Researcher: The target is PqqD, the pyrroloquinoline quinone biosynthesis peptide chaperone from Burkholderiales: MNTALPLLSEHLRMRYEPAHAVWMLFLPDGVMKLNDSAAEIIRRCDGRHTVQAIVNELEELFETSGIATQVQTLIDEGTRRGWLV

The starting design is a nanobody: EVQLVESGGGLVQPGGSLTLSCAASGFTFALRIVAWYRQAPGKKRELVAGITSLKKANYMDSVKGRFTISRDNAKNSVYLQMNSLRAEDTAVYYCATIEEILNKGEPGEEDYDLWGQGTLVTVSS

A model of the two together, with the target as the first chain:
Amino acid sequence: MNTALPLLSEHLRMRYEPAHAVWMLFLPDGVMKLNDSAAEIIRRCDGRHTVQAIVNELEELFETSGIATQVQTLIDEGTRRGWLV
Amino acid sequence: EVQLVESGGGLVQPGGSLTLSCAASGFTFALRIVAWYRQAPGKKRELVAGITSLKKANYMDSVKGRFTISRDNAKNSVYLQMNSLRAEDTAVYYCATIEEILNKGEPGEEDYDLWGQGTLVTVSS
């Protein structure tokens, strides 16, 4: 698990929408706005970060600690939905 | 135990200032959207200001330029600085929060799952 390198599926795209200051996730069947936290997690799912590395970066960004479970939960859900590989 | 506690309310003259605080205990305040709502007697509760986990703030039109929302995750707290107060700002102010990690979109009042007890602000000459 700590050696996993989650990756956004090549069939999906993220794009920042400056007019609304929000990240959008483009799915085969639609487009959705991402919450800030979800966007920051998924943006780092580039096949080059371990889950632990993502957690470390986000704890710094959000000035917090103890978010490993929340990050893993989102990654697990994204994997289940086929968003992440 | 999980709770939000507002403080800093009081009586102030028009043109005055107050700082409201919302302290969270029993949970991680980070990764949550936090909002201030207010309710004047006999009126519907209305959104005053909100702040995302990345400190992006939004405000109702009538308070823009006078109120500032901010957060300090290390202190597990969110603040509302209220300047140039007017009689119409008189209300009970509530802190509310919702988790941001899962995709929620823009929350409405009914989406917030944790609310404080409120702190009264009275603006009177």

How does it sit on the target?

Modeller: Every structure and binding outcome here is computed, with nothing measured. Numbering is sequential along each chain, not by an antibody scheme.

In the binder's CDR1, A30 rests against target T64, and L31 against target S37, F62 and I67. In CDR2, S53 and L54 also meet target F62, T52 hydrogen-bonds to target D36, and K55 and K56 form salt bridges with target E63 and D36, respectively. Framework N73 bonds to the backbone of target F62. From CDR3, E100 hydrogen-bonds to target S37 and N103 touches target M32.

Researcher: With that as the reference, does A30G bind less well?

Modeller: No, it is predicted to bind about as well, so the reference stays. Without the methyl group that rests on target T64, glycine only grazes T64, I67 and Q70. Binder L31 gains a backbone hydrogen bond to target Q70, which may compensate.

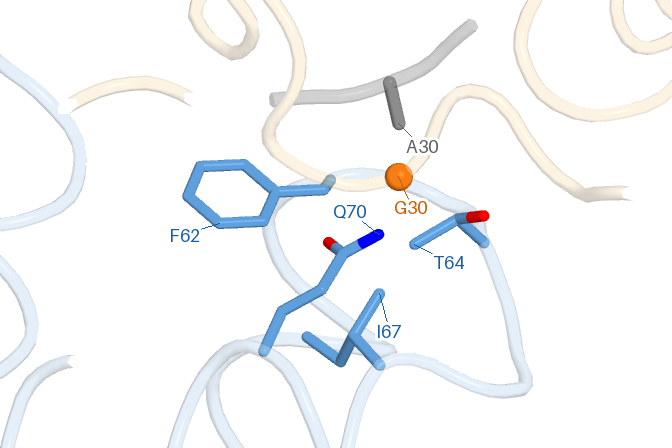
A30G is shown with the old side chain gray, the new residue orange, and target F62, T64, I67 and Q70 blue. Each close-up shows one of several predicted models, with close polar atoms joined by dashes; the description keeps to bonds found in a majority of the models.

Researcher: I only want designs that improve binding. Does K104F/G105I qualify?

Modeller: It doesn't; predicted binding goes down. Both original residues just brush target N35. The phenylalanine reaches target L34, I42, L74, R81 and W83 and makes a backbone bond with N35, while the isoleucine takes over target M32 from binder N103. These added contacts don't explain the decline, and neither mutation can be blamed alone.

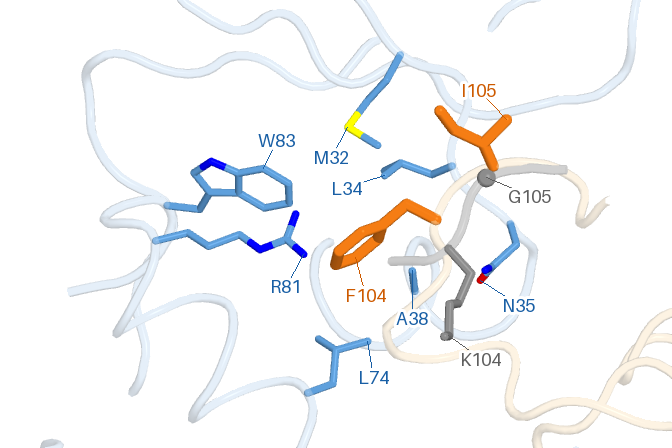
K104F/G105I is shown with target M32, L34, N35, A38, L74, R81 and W83, the old binder laid onto the new pose.

Researcher: Is binding preserved, improved or reduced following T52K?

Modeller: Improved, in the prediction, and this design becomes the reference. Threonine's hydrogen bond to target D36 goes, and lysine finds no consistent partner. Elsewhere, binder I101 settles against target S37, and binder N103 trades target M32 for a backbone bond to N35. A positive charge near the acidic D36 may help, though no salt bridge from K52 appears.

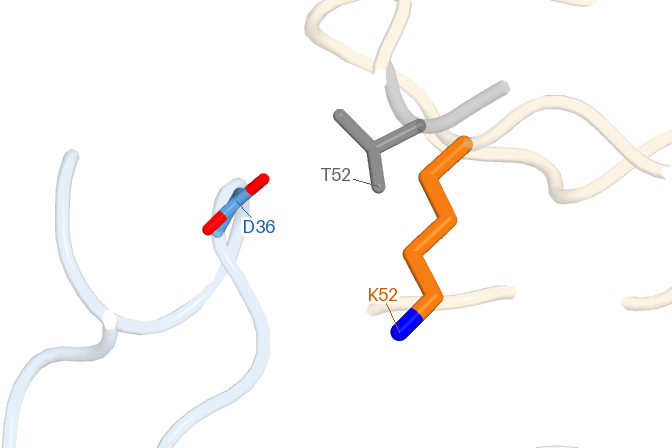
T52K is shown beside target D36.

Researcher: How does S53V look for binding?

Modeller: Very poor; predicted binding deteriorates sharply. Serine sits against target F62, but the valine design has no reliable placement, so there are no new contacts to read. The site may be too tight for a branched side chain.

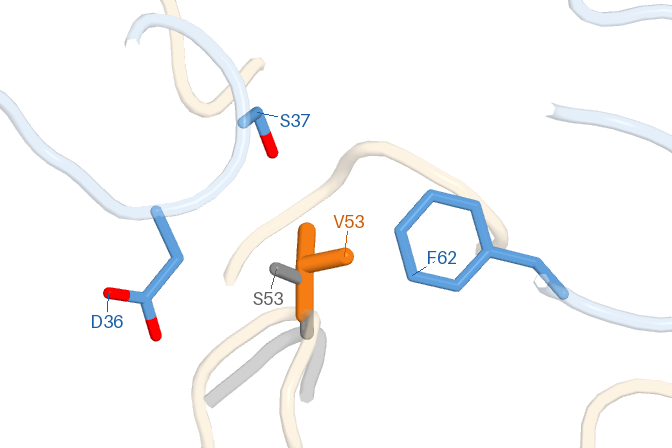
S53V is shown with target D36, S37 and F62.

Researcher: Does L31N/G105S bind less well than the reference?

Modeller: Yes, far less well, as modelled. In the reference, binder L31 lies against target S37, F62, I67 and Q70, while binder G105 skims target N35. The mutant finds no convincing pose. A polar amide plausibly suits the greasy F62 and I67 poorly, but the serine may contribute too.

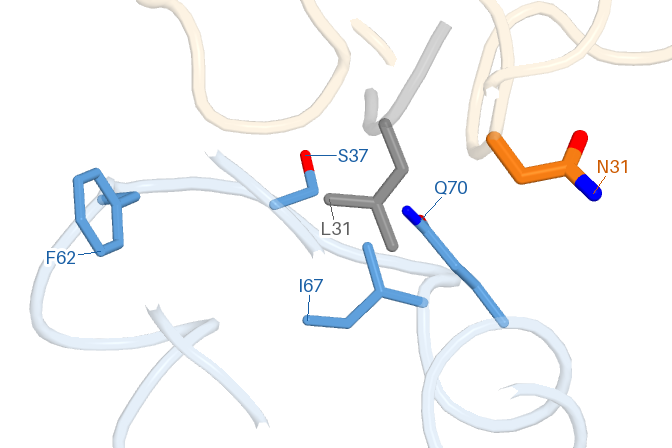
L31N is shown with target S37, F62, I67 and Q70.

Researcher: Does L31D/S53A qualify as an improvement?

Modeller: It doesn't; computed binding falls steeply. Both original side chains touch target F62, and after the change the binder cannot be placed with confidence. Burying aspartate's charge where leucine sits would be costly, although this pair doesn't separate that from the alanine's effect.

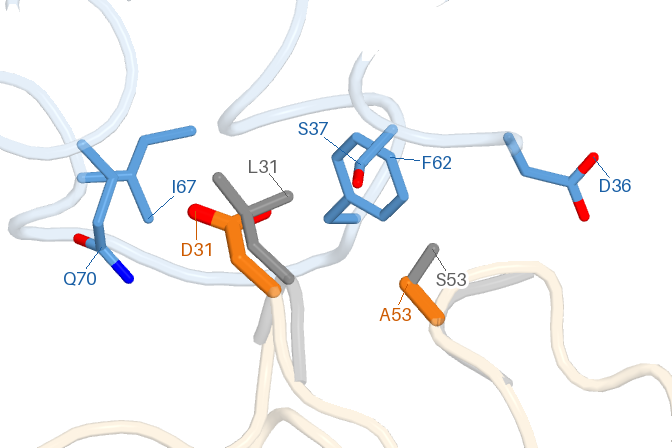
L31D/S53A is laid onto the earlier design's pose, with target D36, S37, F62, I67 and Q70.

Researcher: Is binding preserved, improved or reduced with I101L?

Modeller: Reduced, by the prediction. This CDR3 isoleucine touches target S37 and Q70; leucine keeps both and adds A38, I41 and L74. Binder A30 gains a backbone bond to target Q70, but binder T28 loses its hydrogen bond to target T64. Leucine's different shape may shift CDR1 at a cost that outweighs the wider contact.

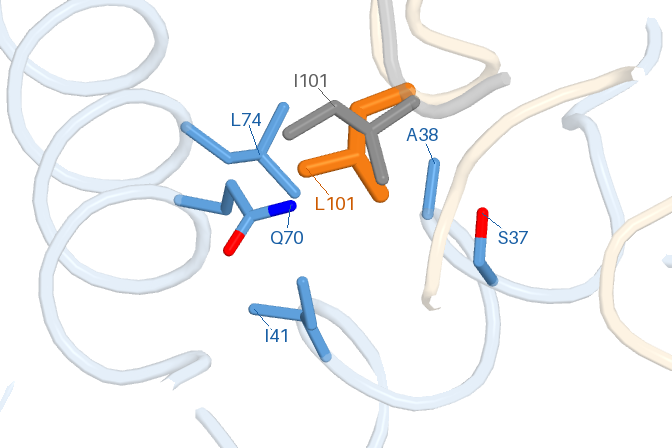
I101L is shown with target S37, A38, I41, Q70 and L74.

Researcher: How does L54Q look?

Modeller: Poor, with a large drop in predicted binding. Leucine lies across target D36, L61 and F62. Glutamine keeps D36 and F62 and hydrogen-bonds to target E40, but leaves L61. Binder E99 also gains a bond to target Q70. Apparently these polar bonds cannot replace hydrophobic cover over L61 and F62.

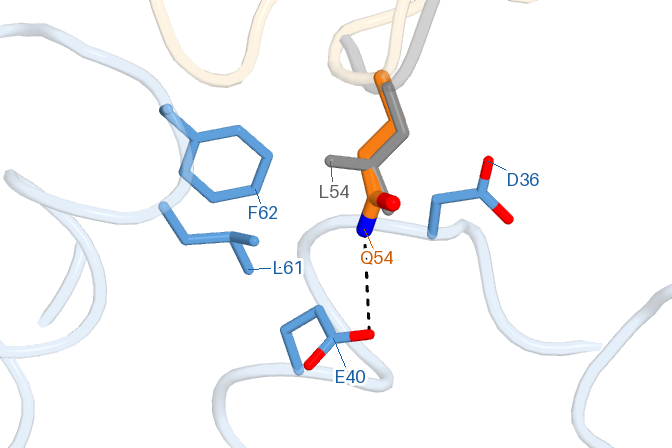
L54Q is shown with target D36, E40, L61 and F62.

Researcher: Does L54Y bind less well than the reference?

Modeller: Yes, it is expected to bind much less well. Leucine's fit against target D36, L61 and F62 gives way to no dependable pose. The ring may be too bulky; together with glutamine, it suggests that both size and nonpolar character matter here.

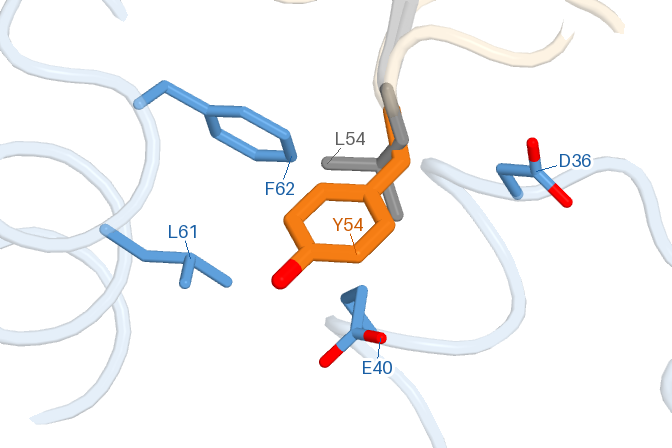
L54Y is shown with target D36, E40, L61 and F62.

Researcher: Does K104F alone make the cut for better binding?

Modeller: It does; predicted binding goes up, and it joins T52K in the reference. Where lysine only brushes target N35, phenylalanine nestles among target M32, L34, N35, A38 and W83, probably burying a largely hydrophobic patch. Binder I101 moves from target Q70 to I41, and binder L102 meets target T73. This casts suspicion on G105I in the earlier pair, though that design also lacks T52K.

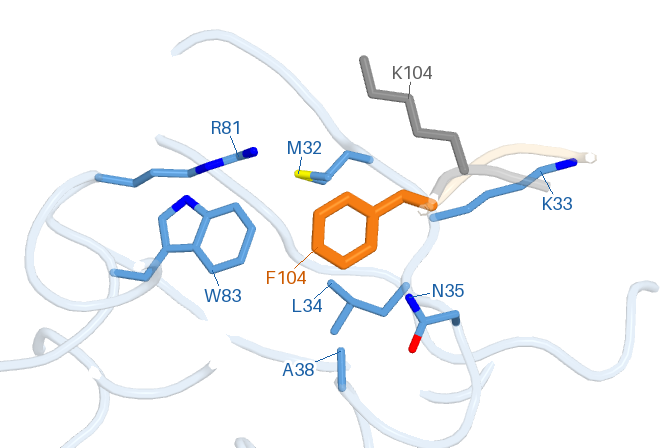
K104F is shown with target M32, K33, L34, N35, A38, R81 and W83.

Researcher: Does F29L/N103I preserve, improve or reduce binding?

Modeller: It improves modelled binding, and both mutations enter the reference. Binder position 29, in CDR1, has no lasting target contact either way, and position 103 keeps its backbone bond to target N35. Around them, binder K52 now touches and hydrogen-bonds to N35, while binder E100 loses its backbone bond there. Binder I101 returns from target I41 to Q70, and binder L102 leaves target T73. The benefit may come from loop rearrangement, and neither mutation can take sole credit.

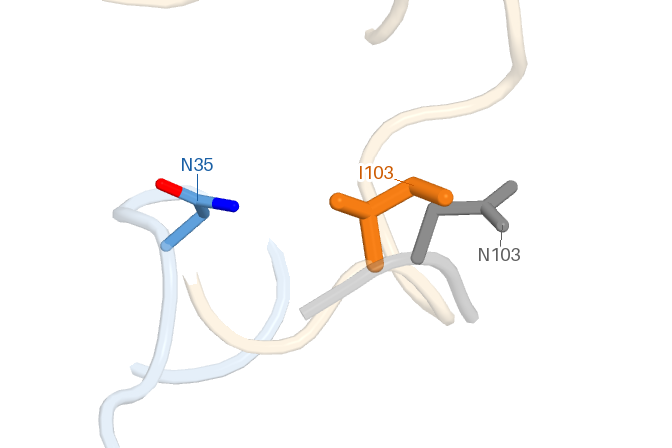
N103I is shown beside target N35.

Researcher: How does K56R look for binding?

Modeller: Poor; predicted binding weakens. Arginine keeps lysine's salt bridge with target D36 and its hydrogen bond to the backbone of target A21, and adds packing against A21. The contacts don't account for the loss.

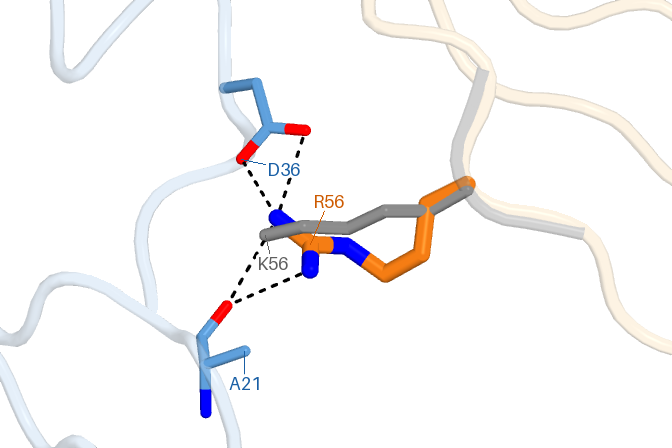
K56R is shown with target A21 and D36.

Researcher: Does A30G/K56R bind less well than the reference?

Modeller: Yes, far less well in the prediction. Arginine again holds target A21 and D36, while glycine loosens the contact with target T64. Binder E99 and E100 gain bonds to target Q70 and N35, but binder K52, L102 and F104 lose their packing against target N35, E77 and L34, respectively. The drop exceeds that of K56R alone, so glycine's flexibility may carry a cost in this background.

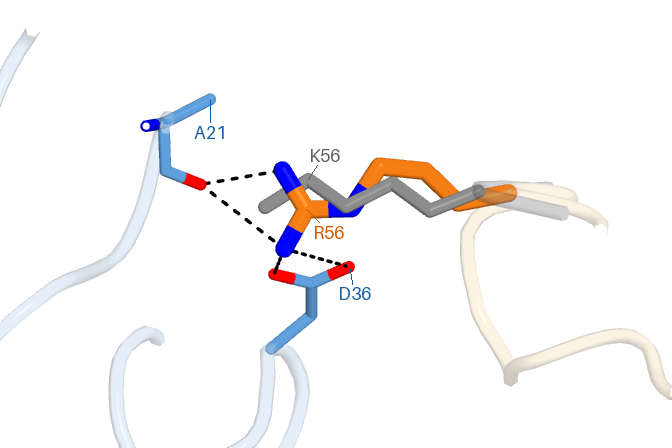
K56R, from the A30G/K56R design, is shown with target A21 and D36.

Researcher: Does G105T qualify as a gain in binding?

Modeller: It doesn't; computed binding goes far down. In the current reference, binder G105 makes a backbone hydrogen bond to target N35, whereas threonine holds no steady contact. Binder K52, I101 and L102 also lose packing against target N35, T73 and E77, although binder E100 regains its backbone bond to N35. CDR3 may need glycine's small size or backbone freedom here.

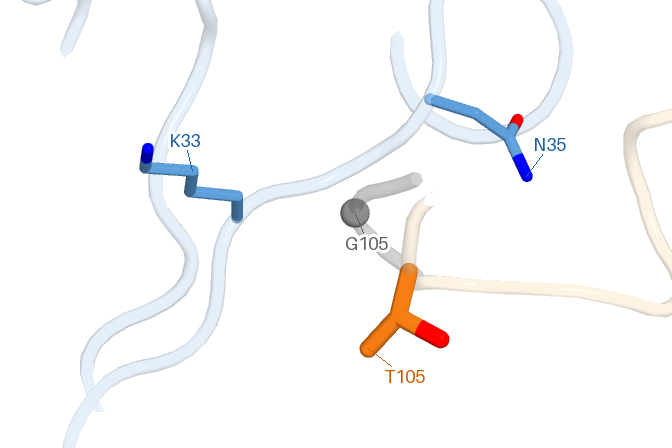
G105T is shown with target K33 and N35.

Researcher: Is binding preserved, improved or reduced following S53A?

Modeller: Reduced, as predicted. Alanine touches target F62 just as serine does, so the contacts offer no explanation. Since valine also fares badly, the hydroxyl may matter as well as size, perhaps by supporting CDR2's shape.

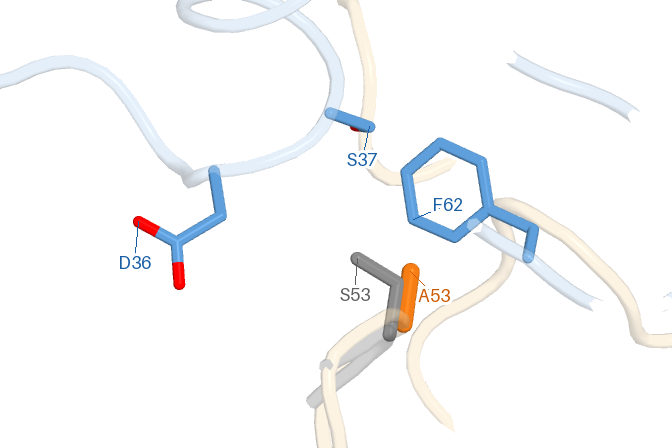
S53A is shown with target D36, S37 and F62.

Researcher: How does S53A/G105T look?

Modeller: Very poor; expected binding drops heavily. The reference has binder S53 against target F62 and binder G105 bonded to target N35, but this design has no trustworthy pose. That fits the cost of each mutation alone.

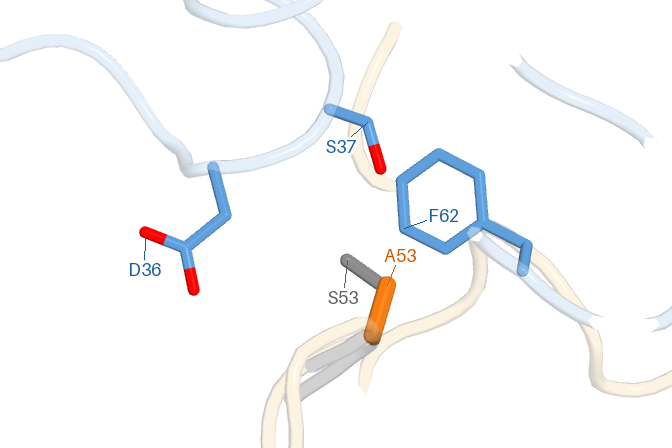
S53A, from the S53A/G105T design, is shown with target D36, S37 and F62.

Researcher: Which design comes out best overall?

Modeller: The one carrying F29L/T52K/N103I/K104F. It is predicted to bind far better than the start, with moderate confidence in its interface. Its sequence is: EVQLVESGGGLVQPGGSLTLSCAASGFTLALRIVAWYRQAPGKKRELVAGIKSLKKANYMDSVKGRFTISRDNAKNSVYLQMNSLRAEDTAVYYCATIEEILIFGEPGEEDYDLWGQGTLVTVSS

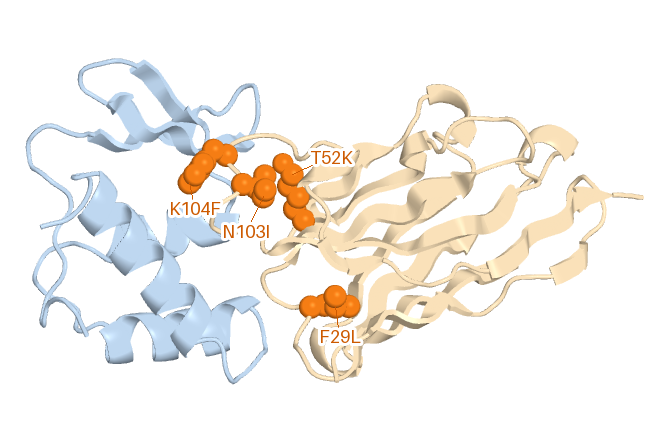
The whole final complex is shown with the target pale blue, the binder pale orange, and the F29L/T52K/N103I/K104F side chains as orange spheres.

Researcher: What does this target want from a binder?

Modeller: The predictions favor covering two hydrophobic patches. Target L61, F62 and I67 suit leucines at binder positions 31 and 54, with a small serine at 53. Target M32, L34 and W83 suit a phenylalanine at binder 104.

They also favor polar partners for target N35, D36 and S37: lysine at binder 52 and the backbone at 103 and 105 for N35, lysine at binder 56 for D36, and binder E100, never varied, for S37. Binder A30, I101 and G105 are best kept, and L29 and I103 are supported only as a pair.

They disfavor valine or alanine at binder 53, glutamine or tyrosine at 54, arginine at 56, leucine at 101 and threonine at 105. Polar residues at 31 and other side chains at 105 look unfavorable too, though only paired mutations show it. Neither extra contacts nor a conservative substitution assures better predicted binding.